# Substitutions in a nanobody directed at CopZ

A glycine at the end of a helix marks this site on the target, the copper chaperone CopZ from the Terrabacteria group. With no side chain, it lets a binder come right up to its backbone.

Target sequence: MTTKTLNVQGMSCSHCVQAIERALKGIAGVSAVHVDLAKGTVTVTYDEASVGEAQLKEAIEEAGYDVV

Starting nanobody: QVQLQESGGGLVQAGDSLRLSCAASGRIDDNWQLGWFRQAPGKEREFVAASFRGTAYADSVKGRFTISRNNAKNTVYLQMNSLKPEDTAVYYCVARENHRSYIRIFPEEYDYWGQGTQVTVSS

A model of the two together, with the target as the first chain:
Amino acid sequence: MTTKTLNVQGMSCSHCVQAIERALKGIAGVSAVHVDLAKGTVTVTYDEASVGEAQLKEAIEEAGYDVV
Amino acid sequence: QVQLQESGGGLVQAGDSLRLSCAASGRIDDNWQLGWFRQAPGKEREFVAASFRGTAYADSVKGRFTISRNNAKNTVYLQMNSLKPEDTAVYYCVARENHRSYIRIFPEEYDYWGQGTQVTVSS
């Protein structure tokens, strides 16, 4: 398990939190997601043997948000 | 259009093994995610395992269950070892065409579902 914090643009409300959390929690290998709206960050705990940072970014971007 | 048909369920004792099979009809290739969900009485559908270029397992079954896939036969298998009463559920074969590079685990993200096969593990 590893934990990574991603900088994400476009998060403006509580619906953004739920959308990002569901997008990431729906990935096999992701165990925890925390969204900080004030900082514009998403912290993900995941099994790096099962999923990589590129897949996390892909999921966030598919949900409609930009990873910087 | 895809149709899925499970077989291999039954009643077993704790510690026993079972092998589930799922025959898929239609256009299934390497771009398809095949897998298994289960639903115990009174509970929501739970991800068990999936195969898409790699494999993924729910934490509750890791080390006991193995998913495998034979694309030539259009079939996916679930080998279930060291069965526990908690594994009692209807097991559903599932499929989705995958547009991304990772495996999805939420049931509403799978477009095709089999009828289900009952697995009962007595203590």
């Amino acid at each position: 398990m590893t934990t990574k914090t991603l900088n994400v643009q476009g998060m403006s409300c509580s619906h953004c939190v739920q959308a990002i959390e569901r997008a990431l929690k729906g990935i096999a290998g992701v165990s925890a997601v925390h969204v900080d709206l004030a900082k514009g960050t998403v912290t993900v705990t995941y099994d790096e043997a099962s999923v990589g940072e590129a897949q996390l970014k892909e999921a966030i971007e598919e949900a409609g948000y930009d990873v910087v | 259009q895809v149709q899925l048909q499970e077989s291999g369920g039954g009643l077993v004792q704790a510690g026993d093994s079972l092998r589930l099979s799922c025959a898929a009809s239609g256009r299934i290739d390497d771009n398809w995610q095949l897998g298994w969900f289960r639903q115990a009485p009174g509970k929501e559908r739970e991800f068990v395992a999936a195969s898409f270029r790699g494999t993924a397992y729910a934490d509750s079954v890791k080390g006991r269950f193995t998913i495998s896939r034979n694309n030539a036969k259009n079939t996916v298998y679930l080998q279930m070892n060291s069965l526990k009463p908690e594994d009692t559920a209807v097991y559903y074969c599932v499929a989705r065409e995958n547009h991304r590079s990772y495996i999805r685990i939420f049931p509403e993200e799978y477009d095709y579902w089999g009828q289900g096969t009952q697995v009962t593990v007595s203590s």

All structures and outcomes here are computational predictions, and none comes from an assay. Numbering is sequential along each chain. Positions 100 to 108 belong to the binder's CDR3 loop, and lower numbers are the target's unless marked as nanobody framework.

The glycine is Gly26. It and Ala28 form backbone hydrogen bonds with the binder's Ile105 and Ile103, respectively. The starting nanobody is the first working design, against which variants are judged.

## F106H

The predicted affinity with F106H trails that of the working design. Phe106 lies against Arg22, Lys25 and Gly26 on the target helix, whereas the histidine variant has no reliable pose. A smaller, more polar ring probably suits this surface less well.

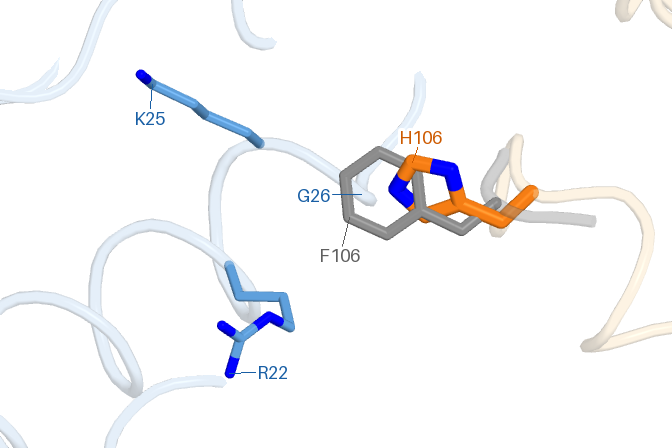
F106H near target Arg22, Lys25 and Gly26, with the old side chain gray, the new one orange and target residues blue. Dashes in these pictures mark polar contacts in a single prediction; some don't hold up in repeat predictions, and the text doesn't count them.

## Y102V/R104H

Y102V/R104H is worth a look, because it hardly moves predicted binding. Val102 keeps the tyrosine's contacts with Ile27 and Gln55 but loses Glu58 and Ala59. Arg104 rests on Gly26 and hydrogen-bonds to the Ala23 backbone, while His104 only grazes Gly26. These losses do not explain the tie, and the pair is not kept.

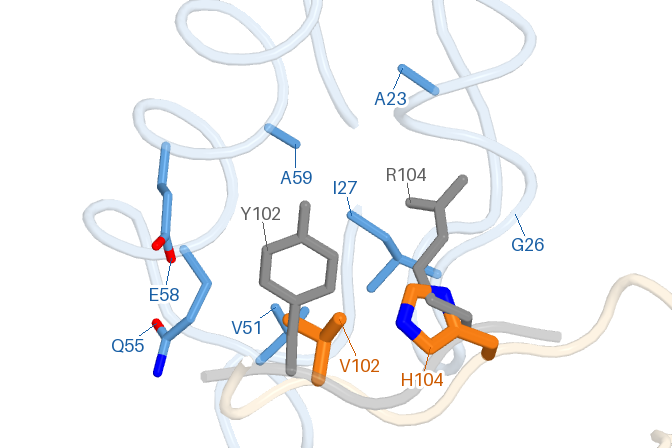
Y102V/R104H near target Ala23, Gly26, Ile27, Gln55, Glu58 and Ala59.

## S101I/Y102W

Against the working design, S101I/Y102W loses on predicted affinity. The variant cannot be placed with confidence. Isoleucine lacks the hydroxyl that Ser101 offers Glu58, and tryptophan may crowd the space Tyr102 occupies. Either could be responsible.

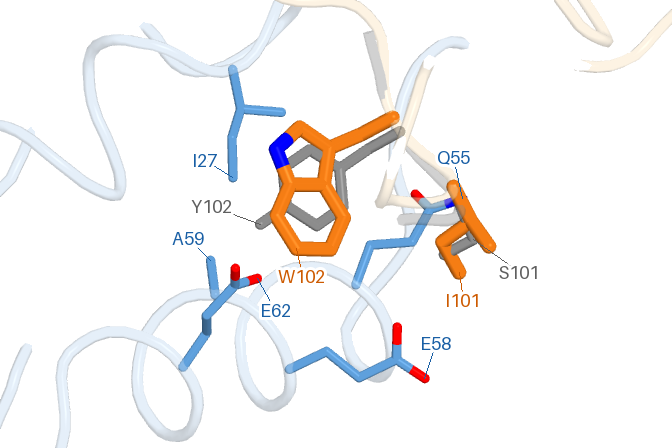
S101I/Y102W near target Ile27, Gln55, Glu58 and Ala59.

## R100I

The short version for R100I: likely no change in predicted binding. Arg100's packing and salt bridge with Glu62 give way to isoleucine against Glu58, and Arg104 loses Ala23 and Gly26. The salt bridge seems dispensable, perhaps offset by the new packing. The working design stays.

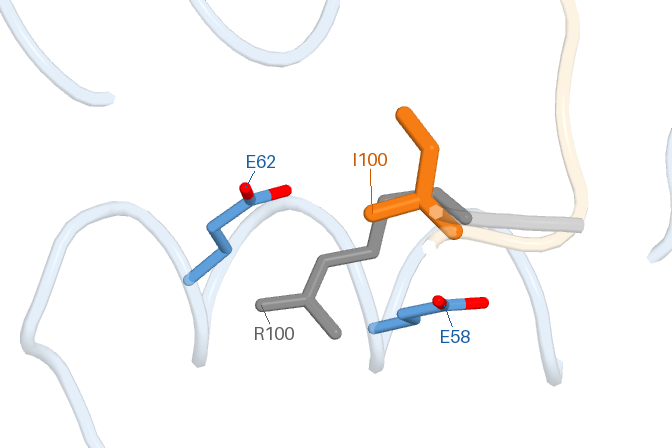
R100I near target Glu58 and Glu62.

## Y102M/R104Y

The computed affinity conferred by Y102M/R104Y exceeds that of the working design. Met102 keeps the old tyrosine's partners: Ile27, Gln55, Glu58 and Ala59. Tyr104 trades the arginine's Ala23 and Gly26 contacts for packing against Ile27 and a hydrogen bond to Glu62, which loses its salt bridge to Arg100.

Tyrosine may suit this spot because it offers a ring to a hydrophobic residue and a hydroxyl to an acid, though this variant cannot divide the credit. Both substitutions enter the working design.

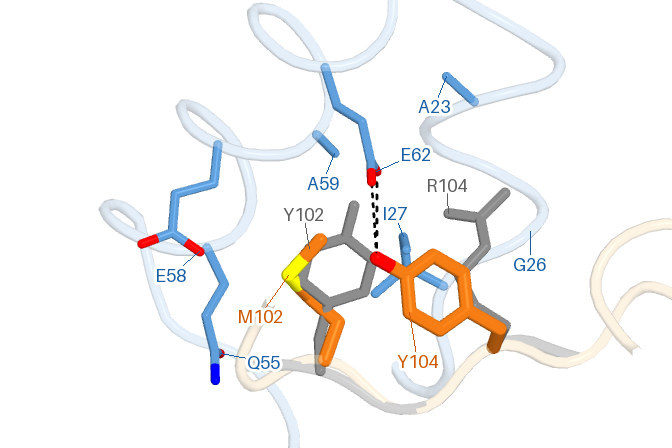
Y102M/R104Y near target Gly26, Ile27, Gln55, Glu58, Ala59 and Glu62.

## Y104R

Y104R deserves attention, because it sharply impairs modelled binding. Restoring arginine removes the tyrosine that links Ile27 and Glu62, and no dependable pose emerges. This isolates Tyr104 as important alongside Met102. Arginine is accommodated alongside Tyr102 in the starting design, so the two positions appear interdependent.

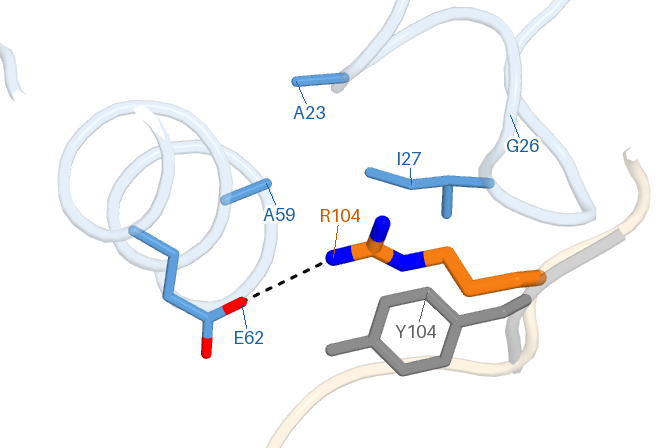
Y104R near target Ala23, Gly26, Ile27 and Glu62.

## Y104R/F106Y

Against the working design, Y104R/F106Y loses heavily on predicted affinity. It replaces both the link between Ile27 and Glu62 and the ring over Gly26, leaving the pose uncertain. Y104R alone is similarly costly, so this says little about Tyr106.

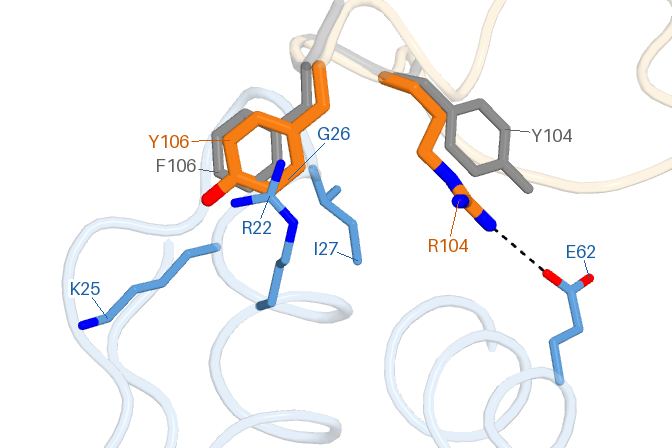
Y104R/F106Y near target Arg22, Lys25, Gly26, Ile27 and Glu62.

## M102H/Y104W

In short, M102H/Y104W is expected to bind far worse. Met102 and Tyr104 both touch Ile27, and their replacements yield no trustworthy placement. Histidine may be too polar here, and the bulkier tryptophan has no hydroxyl for Glu62, but their effects cannot be separated.

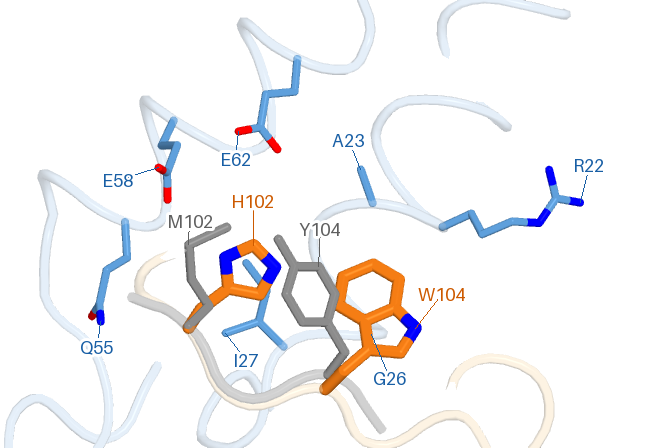
M102H/Y104W near target Ile27, Gln55, Glu58 and Glu62.

## F106Y

The modelled affinity with F106Y falls below that of the working design. Tyr106 stays against Arg22 and Gly26 and adds a hydrogen bond to the Arg22 backbone. However, the Lys25 contact disappears and Tyr104 leaves Ile27. The new bond apparently does not repay the lost packing.

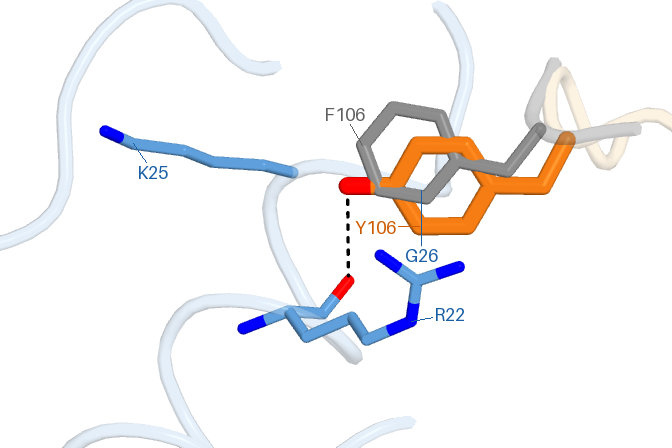
F106Y near target Arg22, Lys25 and Gly26.

## F106L

F106L is instructive, because it weakens predicted binding. Leucine keeps Arg22 and Gly26 but misses Lys25, while Ile105 replaces Tyr104 against Ile27. Hydrophobicity alone seems insufficient, and phenylalanine's flat face probably covers this helix better.

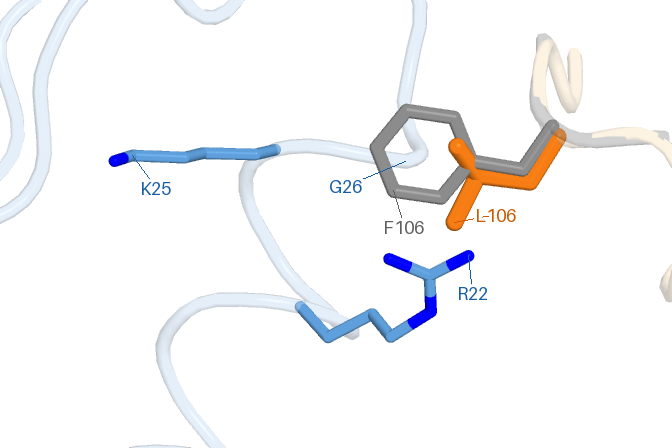
F106L near target Arg22, Lys25 and Gly26.

## Y104D/E108H

Against the working design, Y104D/E108H loses by a wide margin on computed affinity. With no reliable pose, the reasons are conjecture. Aspartate would put a negative charge near Glu62, Tyr104's hydrogen-bond partner, and histidine cannot reproduce Glu108's salt bridge to Arg22.

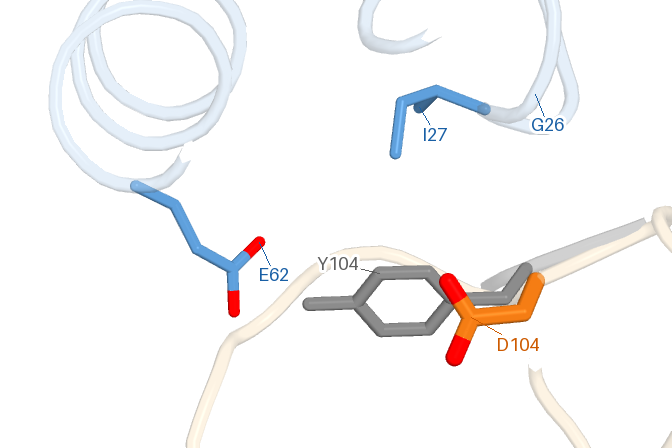
Y104D near target Gly26, Ile27 and Glu62, with the variant laid onto the earlier design's pose.

## I103F/E108R

The short version for I103F/E108R: much worse predicted binding. No convincing arrangement emerges. Phenylalanine might disturb Ile103's packing and backbone pairing with Ala28, while Arg108 would face Arg22 with a like charge in place of a salt bridge.

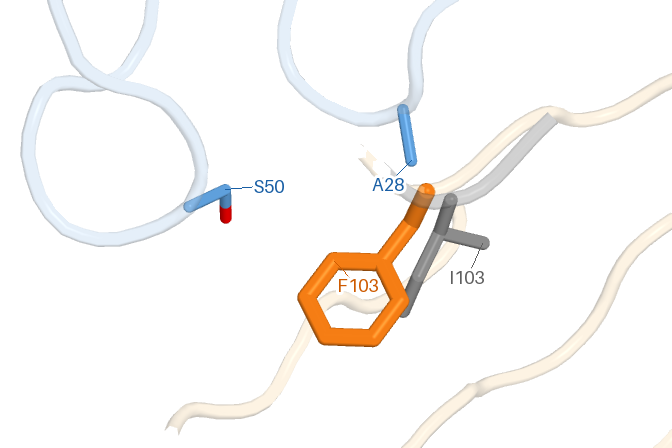
I103F near target Ala28 and Ser50.

## I105V/F106Q

The expected affinity with I105V/F106Q lags far behind that of the working design. Its placement is unresolved. Valine shortens the side chain resting on Gly26 and Ala28, and glutamine replaces the ring over Arg22, Lys25 and Gly26. Together they probably remove too much nonpolar cover from the glycine.

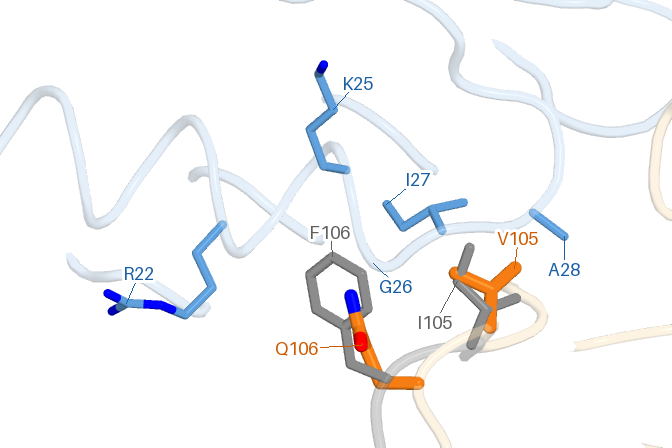
I105V/F106Q near target Arg22, Lys25, Gly26 and Ala28.

## F106Y/E108V

F106Y/E108V merits a look, because it greatly impairs predicted binding. Tyr106 touches Arg22 and Gly26 but not Lys25, and Val108 gives up the Arg22 salt bridge without finding a lasting partner.

Gains elsewhere do not compensate: nanobody framework Phe47 meets target Ala28, framework Lys62 forms a salt bridge with target Asp47, and Arg100 forms one with target Glu62. Since F106Y alone costs less, the extra loss points to E108V.

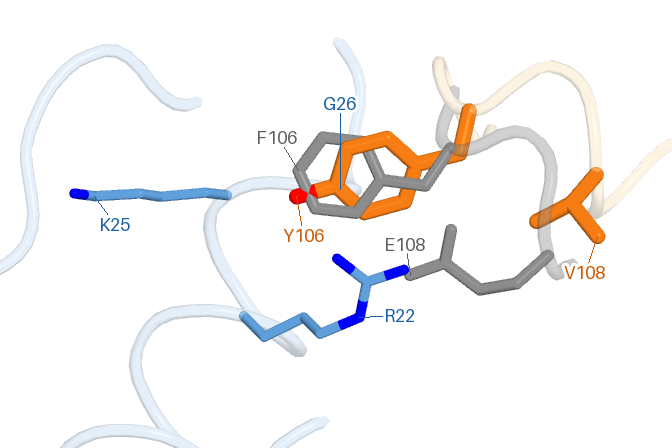
F106Y/E108V near target Arg22, Lys25 and Gly26.

## Y104V/F106W

Against the working design, Y104V/F106W loses on modelled affinity. Trp106 retains the phenylalanine's partners and adds a hydrogen bond to the Arg22 backbone. Val104 gives up Ile27 and Glu62 and merely brushes Gly26. That makes valine the likelier cause, although neither substitution is tested alone.

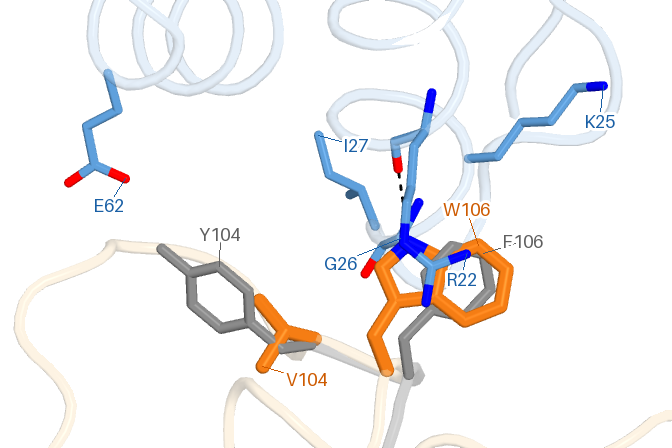
Y104V/F106W near target Arg22, Lys25, Gly26, Ile27 and Glu62.

## R100W

In short, R100W is predicted to bind far better. In the working design, Arg100 rests against Glu62 without a salt bridge, whereas Trp100 spans both Glu58 and Glu62. Met102 also gains Glu62, and Ile105 takes over from Tyr104 against Ile27.

Glutamates have nonpolar carbons beneath their charged tips. A broad indole can plausibly cover both side chains, whereas the earlier isoleucine reaches only Glu58. R100W is carried forward.

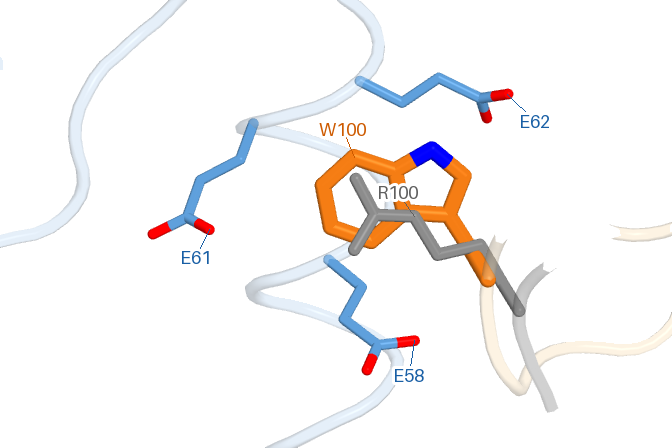
R100W near target Glu58, Glu61 and Glu62.

## R100W/Y102M/R104Y together

The best design overall carries R100W/Y102M/R104Y. It is predicted to bind far better than the starting nanobody, and its interface is modelled with confidence.

Final sequence: QVQLQESGGGLVQAGDSLRLSCAASGRIDDNWQLGWFRQAPGKEREFVAASFRGTAYADSVKGRFTISRNNAKNTVYLQMNSLKPEDTAVYYCVARENHWSMIYIFPEEYDYWGQGTQVTVSS

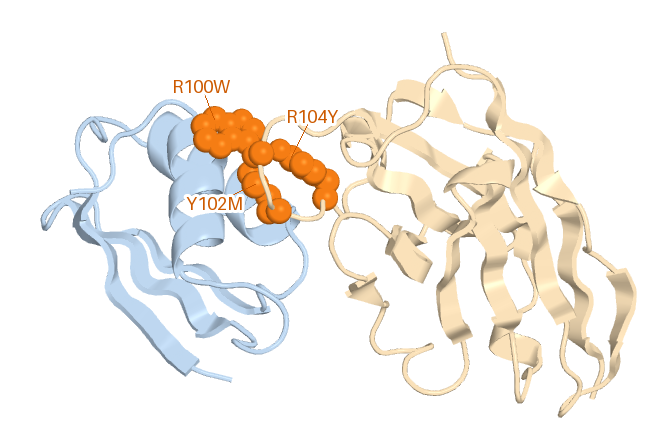
The whole final complex, with the target pale blue, the binder pale orange and the R100W/Y102M/R104Y side chains as orange spheres.

## What CopZ wants from a binder

Along the target's acidic helix, the predictions favor broad packing with neutral hydrogen-bond donors. The binder's Trp100 covers Glu58 and Glu62, Ser101 and Tyr104 hydrogen-bond to those respective acids, and flexible Met102 fits between that helix and Ile27.

Around the glycine, they favor keeping Ile103 and Ile105 paired with the backbone of Ala28 and Gly26, although neither is varied alone. Position 106 does best with phenylalanine across Arg22, Lys25 and Gly26, and position 108 with an acid facing Arg22.

The predictions disfavor histidine, tyrosine or leucine at 106, removing the negative charge at 108, and replacing Tyr104 once Met102 is present. They also caution against trading well-fitted packing for an extra hydrogen bond.